# Reading a minibinder interface, one candidate at a time

The target is a nuclear transport factor 2 family protein from Aureibaculum, or possibly one domain of it: MSQMTFAQSNDELEIKEVIDVFFEGLHAGDTLKIKETVGGKVIMQSVNNSGLKSVIFSDFLKNIASINPETTKIKEKIISLNIKSDGVMANAWAPYEFYINSEFSHCGINSFQLIKIEGNWKIIYIIDTRRKDNCN

The starting design is a 77-residue minibinder: QADDDASAASIFKLMNKAQILIRKSKDPALKAFFKRQYRDFYDELLYSSSDEDNPDFRGARAFLERIIELLEAEQRQ

The two are predicted to dock like this:
């Protein structure tokens, strides 16, 4: 078995865990957990037929912290996760569906860029597509 | 009344109030309409940023205040 295959498998598992923790934080409204998964200045963007939208990460965290769990539950259902890594850099391709109070809101693809910082994988860029039809 | 602005926290507070009131409504058409609007506004608000031309959520606030007025009026009858 080659050294390359073993190293790729380890990175894939670690990257999957980072992404899983990000969504666990999102679903729980746990901004500290979300912050643990990102590195430095994370860029967050969405794109649809109307154009590109950016959100400042600190504003995103404020919005997540403002969710009242007694009235509102959010769920990002990840359909699949395809990871490619190259030592200190990786990407992940994740088709998804987003629900608010169990009501379908939108679907699309999450695209993640990650880097390895001091032995730890961190998300540095998230961009998604958003649509109401033609889900995965 | 001159708080810092109509911040995201302020809008989420109105969303919470409206959601509590709609639970008590007896009007199924109003409930269905609000459920769709709540989902769409919440989705938009979660990804709102101060560095875009959306400075104080004015449209969302006006909508929520109007829905709350309707719900409160229904429930005073």
């Amino acid at each position: 078995m080659s050294q390359m295959t073993f190293a790729q498998s380890n990175d894939e598992l670690e990257i999957k865990e980072v992404i899983d923790v990000f969504f666990e934080g999102l679903h729980a409204g746990d901004t500290l957990k979300i912050k643990e998964t990102v590195g430095g200045k994370v860029i967050m963007q969405s794109v649809n037929n109307s154009g590109l939208k950016s959100v400042i990460f600190s504003d995103f965290l404020k919005n997540i912290a403002s969710i009242n769990p007694e009235t509102t539950k959010i769920k990002e259902k990840i359909i699949s996760l395809n990871i490619k890594s190259d030592g200190v850099m990786a990407n992940a391709w994740a088709p998804y569906e987003f629900y608010i109070n169990s009501e379908f809101s939108h679907c699309g693809i999450n695209s993640f860029q990650l880097i390895k910082i001091e032995g730890n994988w961190k998300i540095i860029y998230i961009i998604d597509t958003r649509r109401k039809d033609n889900c995965n | 009344q001159a708080d810092d602005d109509a911040s995201a926290a302020s809008i989420f507070k109105l969303m919470n109030k409206a959601q509590i009131l709609i639970r008590k409504s007896k009007d199924p058409a109003l409930k269905a309409f609000f459920k769709r609007q709540y989902r769409d506004f919440y989705d938009e608000l979660l990804y709102s940023s101060s560095d875009e031309d959306n400075p104080d959520f004015r449209g969302a606030r006006a909508f929520l205040e109007r829905i709350i007025e309707l719900l409160e009026a229904e429930q005073r009858q």

The site on the target spans a helix carrying Asp59, Asn63 and Ser66, a loop running from Ile67 to Thr72, and neighbouring strands. These strands place hydrophobic Ile74, Phe98 and Ile100 near polar Ser105, His106 and Arg130. The binder lays its second helix against the target's helix and loop, and its third helix reaches the strands. The binder loop that follows passes the target's Lys53 and Ile56.

Every structure and binding outcome here comes from computation, not experiment. Each candidate is made from the working design, the best binder so far, and is compared with it. All mutations are in the binder.

## 1. Ala9 and Ser50

Q: With tyrosine in place of Ala9 and asparagine in place of Ser50, does the binder retain less predicted affinity?

A: No, it retains about the same. Tyr9, in the second helix, only grazes the target's Ser66, as alanine does. In the loop, Asn50 turns a marginal contact with the target's Asp59 into packing and a backbone hydrogen bond, and also bonds to the target's Asn63. The extra contacts bring no clear benefit, so the starting design remains the working design.

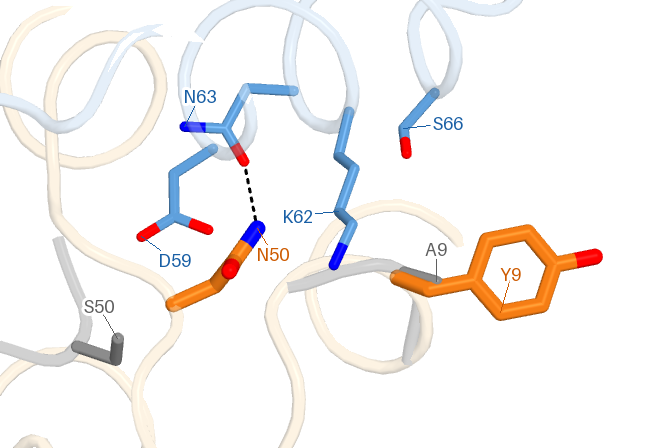
Asparagine in place of Ser50 and tyrosine in place of Ala9, with the old binder laid onto the new pose, old side chains gray, new ones orange, and the target's Asp59, Lys62, Asn63 and Ser66 blue. Dashes in these pictures mark polar contacts in a single prediction; the discussion ignores those that don't recur across predictions.

## 2. Asp40

Q: For predicted binding, is glutamate in place of Asp40 an upgrade or a downgrade?

A: Neither; it is a sideways move. Asp40, in the third helix, brushes the target's Lys132, while the longer glutamate keeps the charge but finds no steady partner. The binder's Asp43 picks up a salt bridge to that lysine, which may compensate. The mutation is not kept.

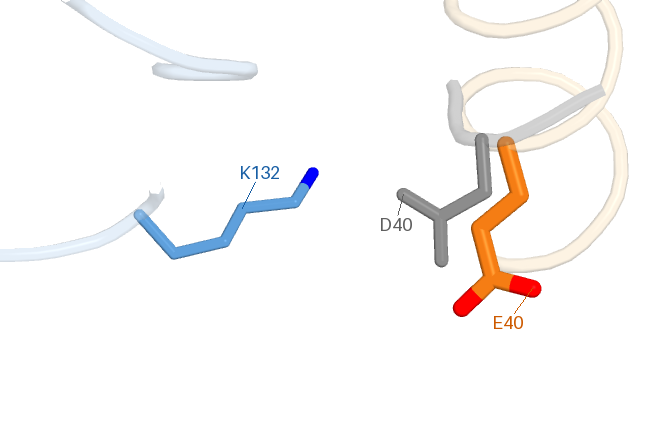
Glutamate in place of Asp40, with the target's Lys132.

## 3. Asp40 and Ser48

Q: If you try asparagine in place of Asp40 and alanine in place of Ser48, what should you anticipate?

A: A decline in predicted binding. The candidate cannot be placed reliably on the target, so its contacts are unknown. It gives up a negative charge near the target's Lys132 and the hydroxyl of a loop residue that makes a backbone hydrogen bond to the target's Asn63. Either loss could matter, and both mutations are dropped.

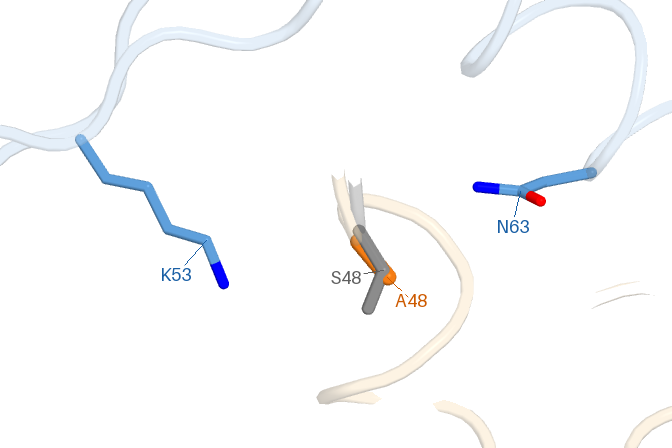
Alanine in place of Ser48, with the target's Lys53 and Asn63.

## 4. Tyr42

Q: Is phenylalanine in place of Tyr42 expected to reinforce the interaction?

A: No, it is predicted to leave it much as it is. This third-helix ring rests against the target's Ile67 and Thr72, and without its hydroxyl it also reaches Ile74 and Ile100. Meanwhile the binder's Leu46 loses contact with the target's Phe98, so the packing may simply be redistributed. Tyr42 stays.

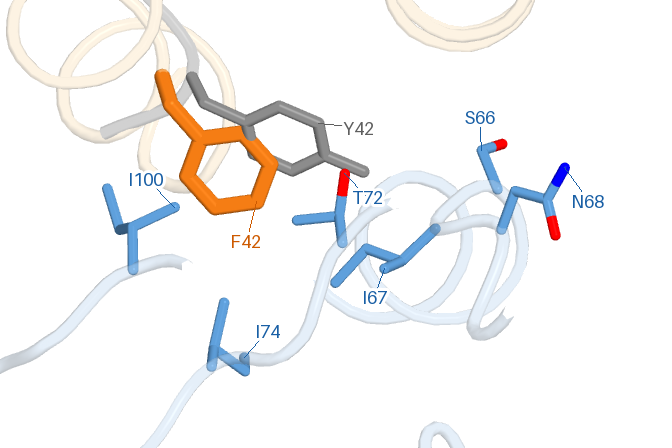
Phenylalanine in place of Tyr42, with the target's Ile67, Thr72, Ile74 and Ile100.

## 5. Ala8 and Leu46

Q: With valine in place of Ala8 and phenylalanine in place of Leu46, does predicted binding go down?

A: Yes, it goes down, and no dependable model of the complex emerges. Ala8 only skims the target's Asn63, but Leu46, in the third helix, nestles among the target's Ile67, Ile74 and Phe98. A rigid aromatic ring may fit that space poorly, although the paired mutations leave the cause open. Neither is adopted from this candidate.

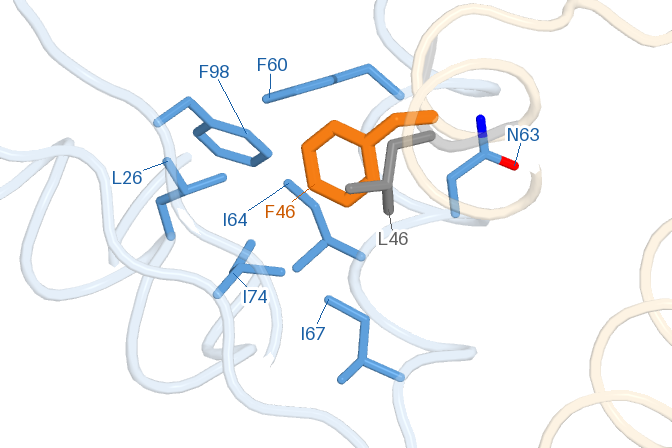
Phenylalanine in place of Leu46, with the target's Phe60, Asn63, Ile67, Ile74 and Phe98.

## 6. Phe12 and Leu46

Q: Does a binder with aspartate in place of Phe12 and tyrosine in place of Leu46 hold less predicted affinity?

A: Yes, it holds less, and its position on the target is uncertain. Phe12, in the second helix, lies against the target's Asn63 and Ser66, where a small charged group would offer less packing surface. Tyrosine brings both bulk and a hydroxyl to Leu46's hydrophobic surroundings. Either could be responsible, and the working design stands.

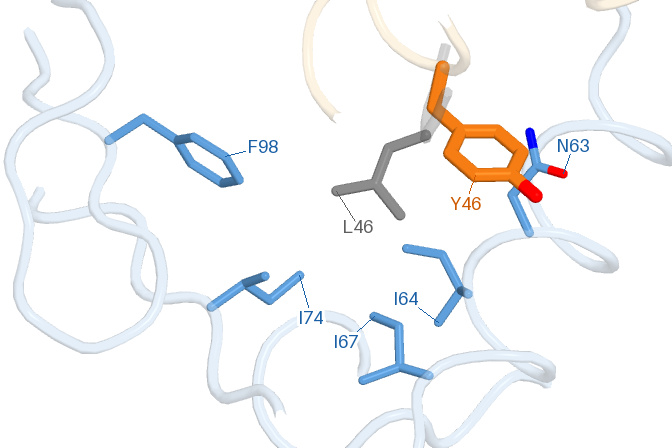
Tyrosine in place of Leu46, laid onto the earlier design's pose, with the target's Ile67, Ile74 and Phe98.

## 7. Ser48 and Ser49

Q: Is aspartate in place of Ser48, with phenylalanine in place of Ser49, a predicted upgrade or downgrade?

A: A large downgrade. In the working design, Ser48 makes a backbone hydrogen bond to the target's Asn63, and Ser49 bonds to the backbone of the target's Ile56. Added charge and bulk may disturb this polar loop, but there is no trustworthy structure to check. Both mutations are discarded.

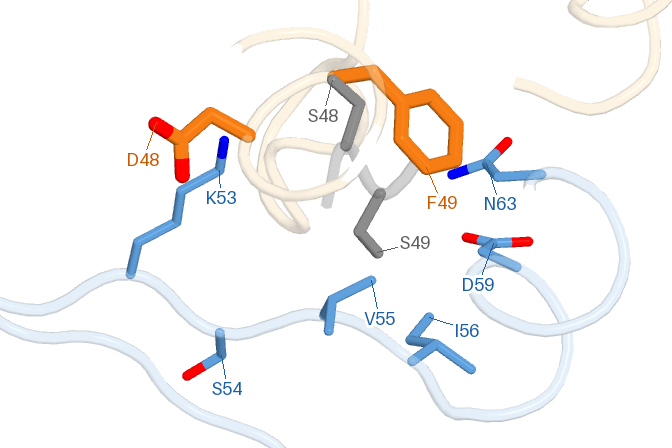
Aspartate in place of Ser48 and phenylalanine in place of Ser49, laid onto the earlier design's pose, with the target's Lys53, Ile56, Asp59 and Asn63.

## 8. Glu44 and Glu52

Q: What would you anticipate from aspartate in place of both Glu44 and Glu52?

A: Essentially no change in predicted binding. Shortening the acid at position 44 removes a faint contact with the target's Lys53, while Asp52 forms a salt bridge with that lysine where Glu52 has no steady partner. Salt bridges at an interface's edge often add little, which may apply here. Both glutamates stay.

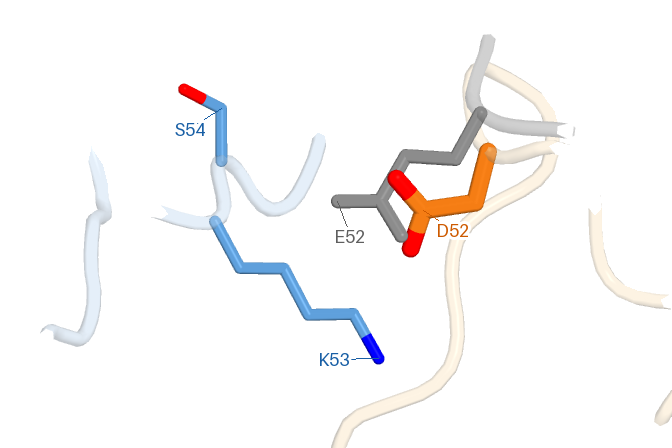
Aspartate in place of Glu52, with the target's Lys53 and Ser54.

## 9. Asn16 and Glu44

Q: Is leucine in place of both Asn16 and Glu44 likely to strengthen the interaction?

A: No, it is predicted to weaken it. Asn16, in the second helix, sits against the target's Asn68 and hydrogen-bonds to Thr71. A leucine side chain cannot make that bond, and Leu44 removes a charge near the target's Lys53. These are only possible causes, since the modelled complex is unreliable. The pair is set aside.

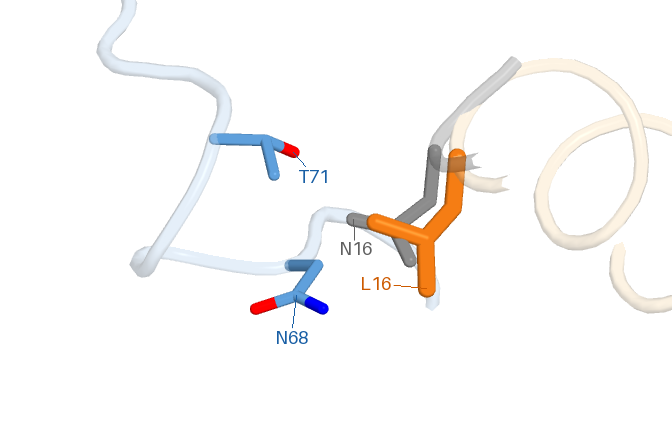
Leucine in place of Asn16, with the target's Asn68 and Thr71.

## 10. Leu45

Q: Does predicted binding fall with histidine in place of Leu45?

A: Yes, it falls, and the binder has no well-defined placement. Leu45, in the third helix, makes a backbone hydrogen bond to the target's Asn63. Histidine could do that too, so this contact does not explain the result. Perhaps leucine's hydrophobic side chain helps hold the helix in position. Leu45 is retained.

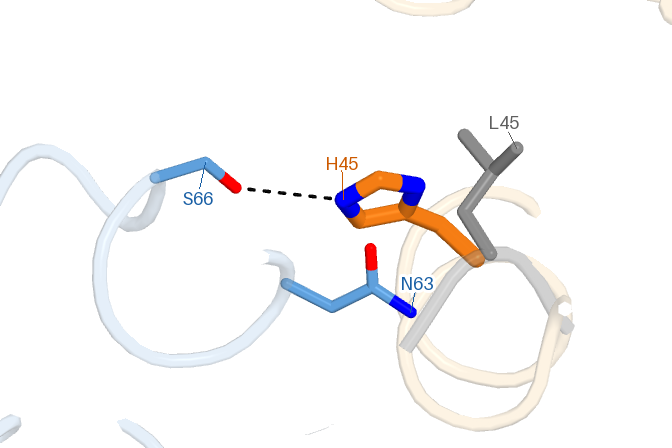
Histidine in place of Leu45, with the target's Asn63 and Ser66.

## 11. Phe12 and Arg39

Q: With tyrosine in place of Phe12 and glutamine in place of Arg39, is less affinity expected?

A: Yes, less is expected. Arg39, in the third helix, hydrogen-bonds to the backbone of the target's Phe104 and leans on Ser105. Shorter, neutral glutamine may not manage this, while Tyr12 adds a hydroxyl near the target's helix. The new contacts are too uncertain to read, so neither mutation can be singled out. Neither is kept.

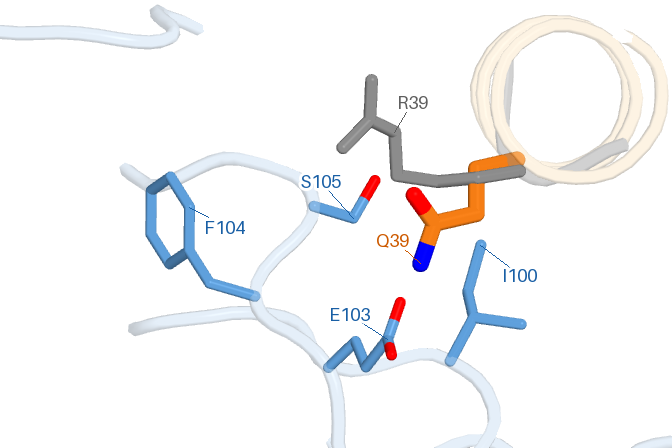
Glutamine in place of Arg39, with the target's Ile100, Glu103, Phe104 and Ser105.

## 12. Gln19 and Tyr47

Q: Is methionine in place of Gln19, with phenylalanine in place of Tyr47, an upgrade or a downgrade for predicted binding?

A: A large upgrade, and this becomes the working design. Met19 lies against the target's Thr71, as glutamine does. Phe47, at the end of the third helix, keeps the backbone hydrogen bond to the target's Lys53 and the contact with Arg130, though not with Phe60 in this model. Nearby, the binder's Ser48 gains a hydrogen bond to that same lysine.

These modest shifts do not explain so large a gain. Both mutations remove polar groups, which may lower the cost of shedding water at the interface, but their contributions cannot be separated.

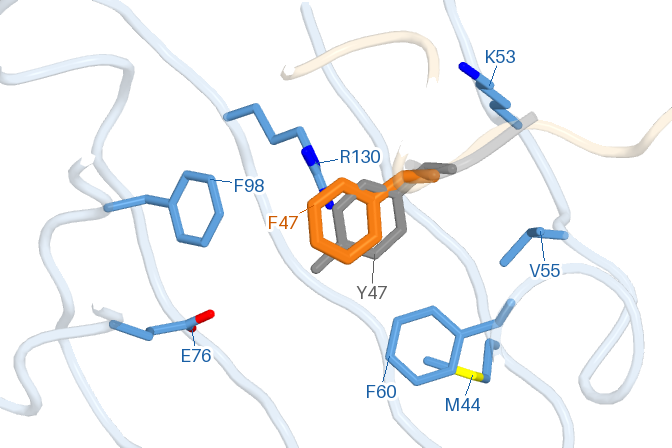
Phenylalanine in place of Tyr47, with the target's Lys53, Phe60, Phe98 and Arg130.

## 13. Ser49

Q: If you try asparagine in place of Ser49, what outcome should you expect?

A: An improvement in predicted binding. Serine hydrogen-bonds to the backbone of the target's Ile56 and touches Asp59. Asparagine keeps that bond, shifts its packing to Ile56 and also bonds to the backbone of the target's Ser54. Its longer amide, both a donor and an acceptor, seems well matched to this stretch of backbone, even though some contacts elsewhere lapse. Asn49 joins the working design.

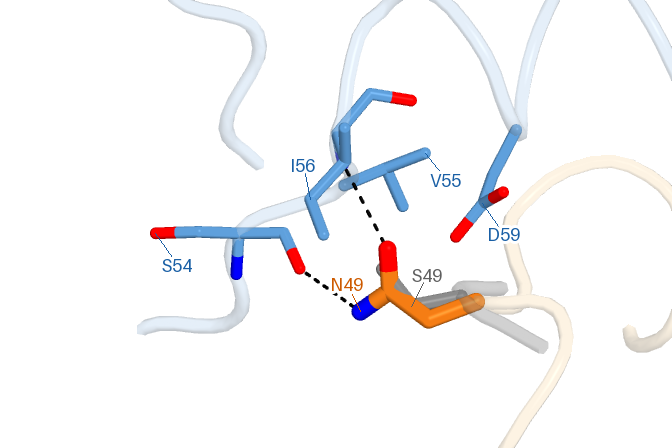
Asparagine in place of Ser49, with the target's Ser54, Val55, Ile56 and Asp59.

## 14. Ala8 and Phe12

Q: Are valine in place of Ala8 and isoleucine in place of Phe12 likely to reinforce the interaction?

A: Yes, they are predicted to reinforce it. Val8 just reaches the target's Asn63, where Ala8 now has no steady contact, and Ile12 keeps phenylalanine's contacts with the target's Asn63 and Ser66. The binder's Ala9 gains contact with the target's Lys62, and the binder's Lys13 and Asn16 with the target's Ser66. Some contacts go, including Asn16's bond to the target's Thr71. Together, the mutations may seat the second helix better, and both are carried forward.

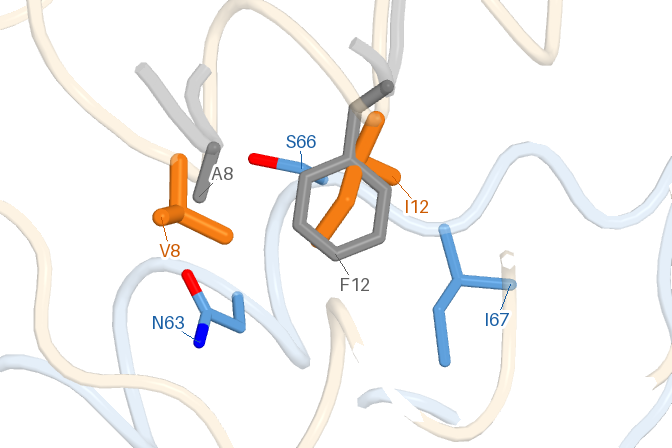
Isoleucine in place of Phe12 and valine in place of Ala8, with the target's Asn63, Ser66 and Ile67.

## 15. Tyr38 and Asp43

Q: With threonine in place of both Tyr38 and Asp43, does predicted binding drop?

A: Yes, it drops sharply. In the third helix, Thr38 loses tyrosine's hydrogen bond to the target's Thr72. Asp43 lies against the target's Phe98 and Ile100, bonds to Ser105 and His106, and forms a salt bridge with Arg130. Thr43 keeps only the Phe98 and Ser105 contacts. The lost polar links at either position could account for the drop, and the working design is unchanged.

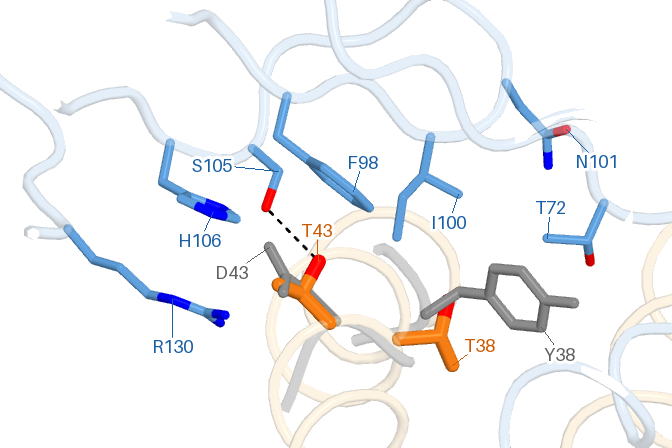
Threonine in place of Asp43 and Tyr38, with the target's Thr72, Phe98, Ser105, His106 and Arg130.

## 16. Asp43 and Glu52

Q: Does the binder retain less predicted affinity with serine in place of Asp43 and methionine in place of Glu52?

A: Yes, it retains less. Of aspartate's network, Ser43 keeps only the hydrogen bond to the target's His106. Met52 gives up a glancing contact with the target's Lys53. Both neutral replacements at position 43 lose the salt bridge to the target's Arg130, suggesting that the charge matters, though neither is tested alone. This pair is not kept.

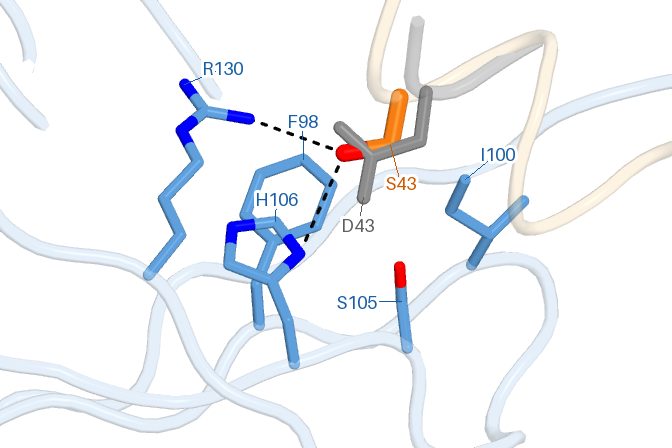
Serine in place of Asp43, with the target's Phe98, Ile100, Ser105, His106 and Arg130.

## 17. Asp40 and Ser50

Q: Is glycine in place of Asp40, with isoleucine in place of Ser50, a predicted upgrade or downgrade?

A: A large downgrade. In the working design, Asp40 now forms a salt bridge with the target's Lys132. Glycine loses it and may also loosen the helix. Ile50 keeps the backbone bond to the target's Asp59, but trades serine's side-chain bond for packing against that residue and the target's Lys62. Either change could be costly, and both are rejected.

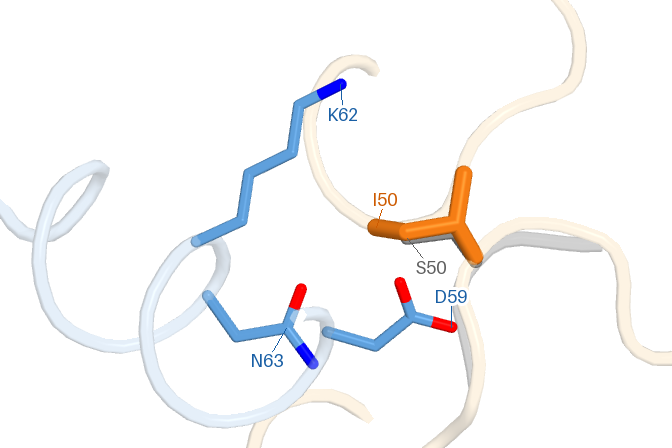
Isoleucine in place of Ser50, with the target's Asp59, Lys62 and Asn63.

## The resulting design

The best design overall is candidate 14: QADDDASVASIIKLMNKAMILIRKSKDPALKAFFKRQYRDFYDELLFSNSDEDNPDFRGARAFLERIIELLEAEQRQ

It carries Val8, Ile12, Met19, Phe47 and Asn49. Its predicted binding is far better than the starting design's, and its interface is modelled with confidence.

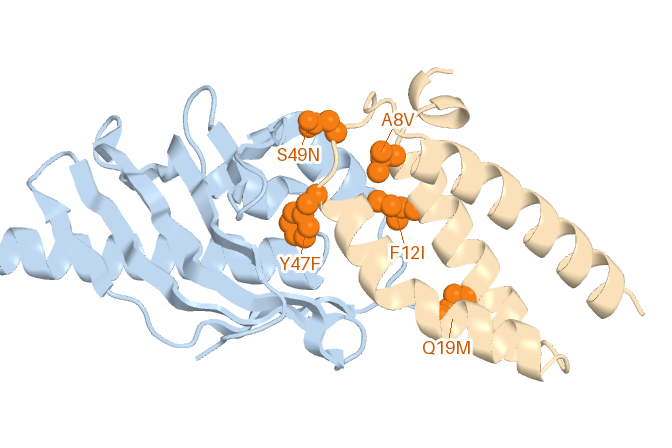
The whole final complex, with the target pale blue, the binder pale orange and side chains that differ from the start as orange spheres.

## What this target wants from a binder

The predictions favor a third helix that combines a polar anchor with hydrophobic packing. The binder's Asp43 supplies a short acid for the target's Ser105, His106 and Arg130. In the final model, Leu46 meets the target's Asn63 and Ile67, and Phe47 meets the target's Phe60, Phe98 and Arg130. Around them, the binder's Tyr38 bonds to the target's Thr72, while Arg39 and Asp40 pair with the target's Glu103 and Lys132. Position 42 accepts either tyrosine or phenylalanine.

In the binder's loop, the predictions favor compact polar side chains at positions 48 to 50. Asn49, which bonds to the target's backbone, is the only gain traced to a single mutation. On the second helix, they favor nonpolar Val8 and Ile12 as a pair, and Met19 when it comes with Phe47, while Asn16 stays polar.

The predictions argue against histidine at binder position 45. With less certainty, because these mutations come in pairs, they also discourage aromatic rings at 46, neutral residues at 40 or 43, aspartate or tyrosine at 12, and bulky hydrophobic groups at 49 or 50.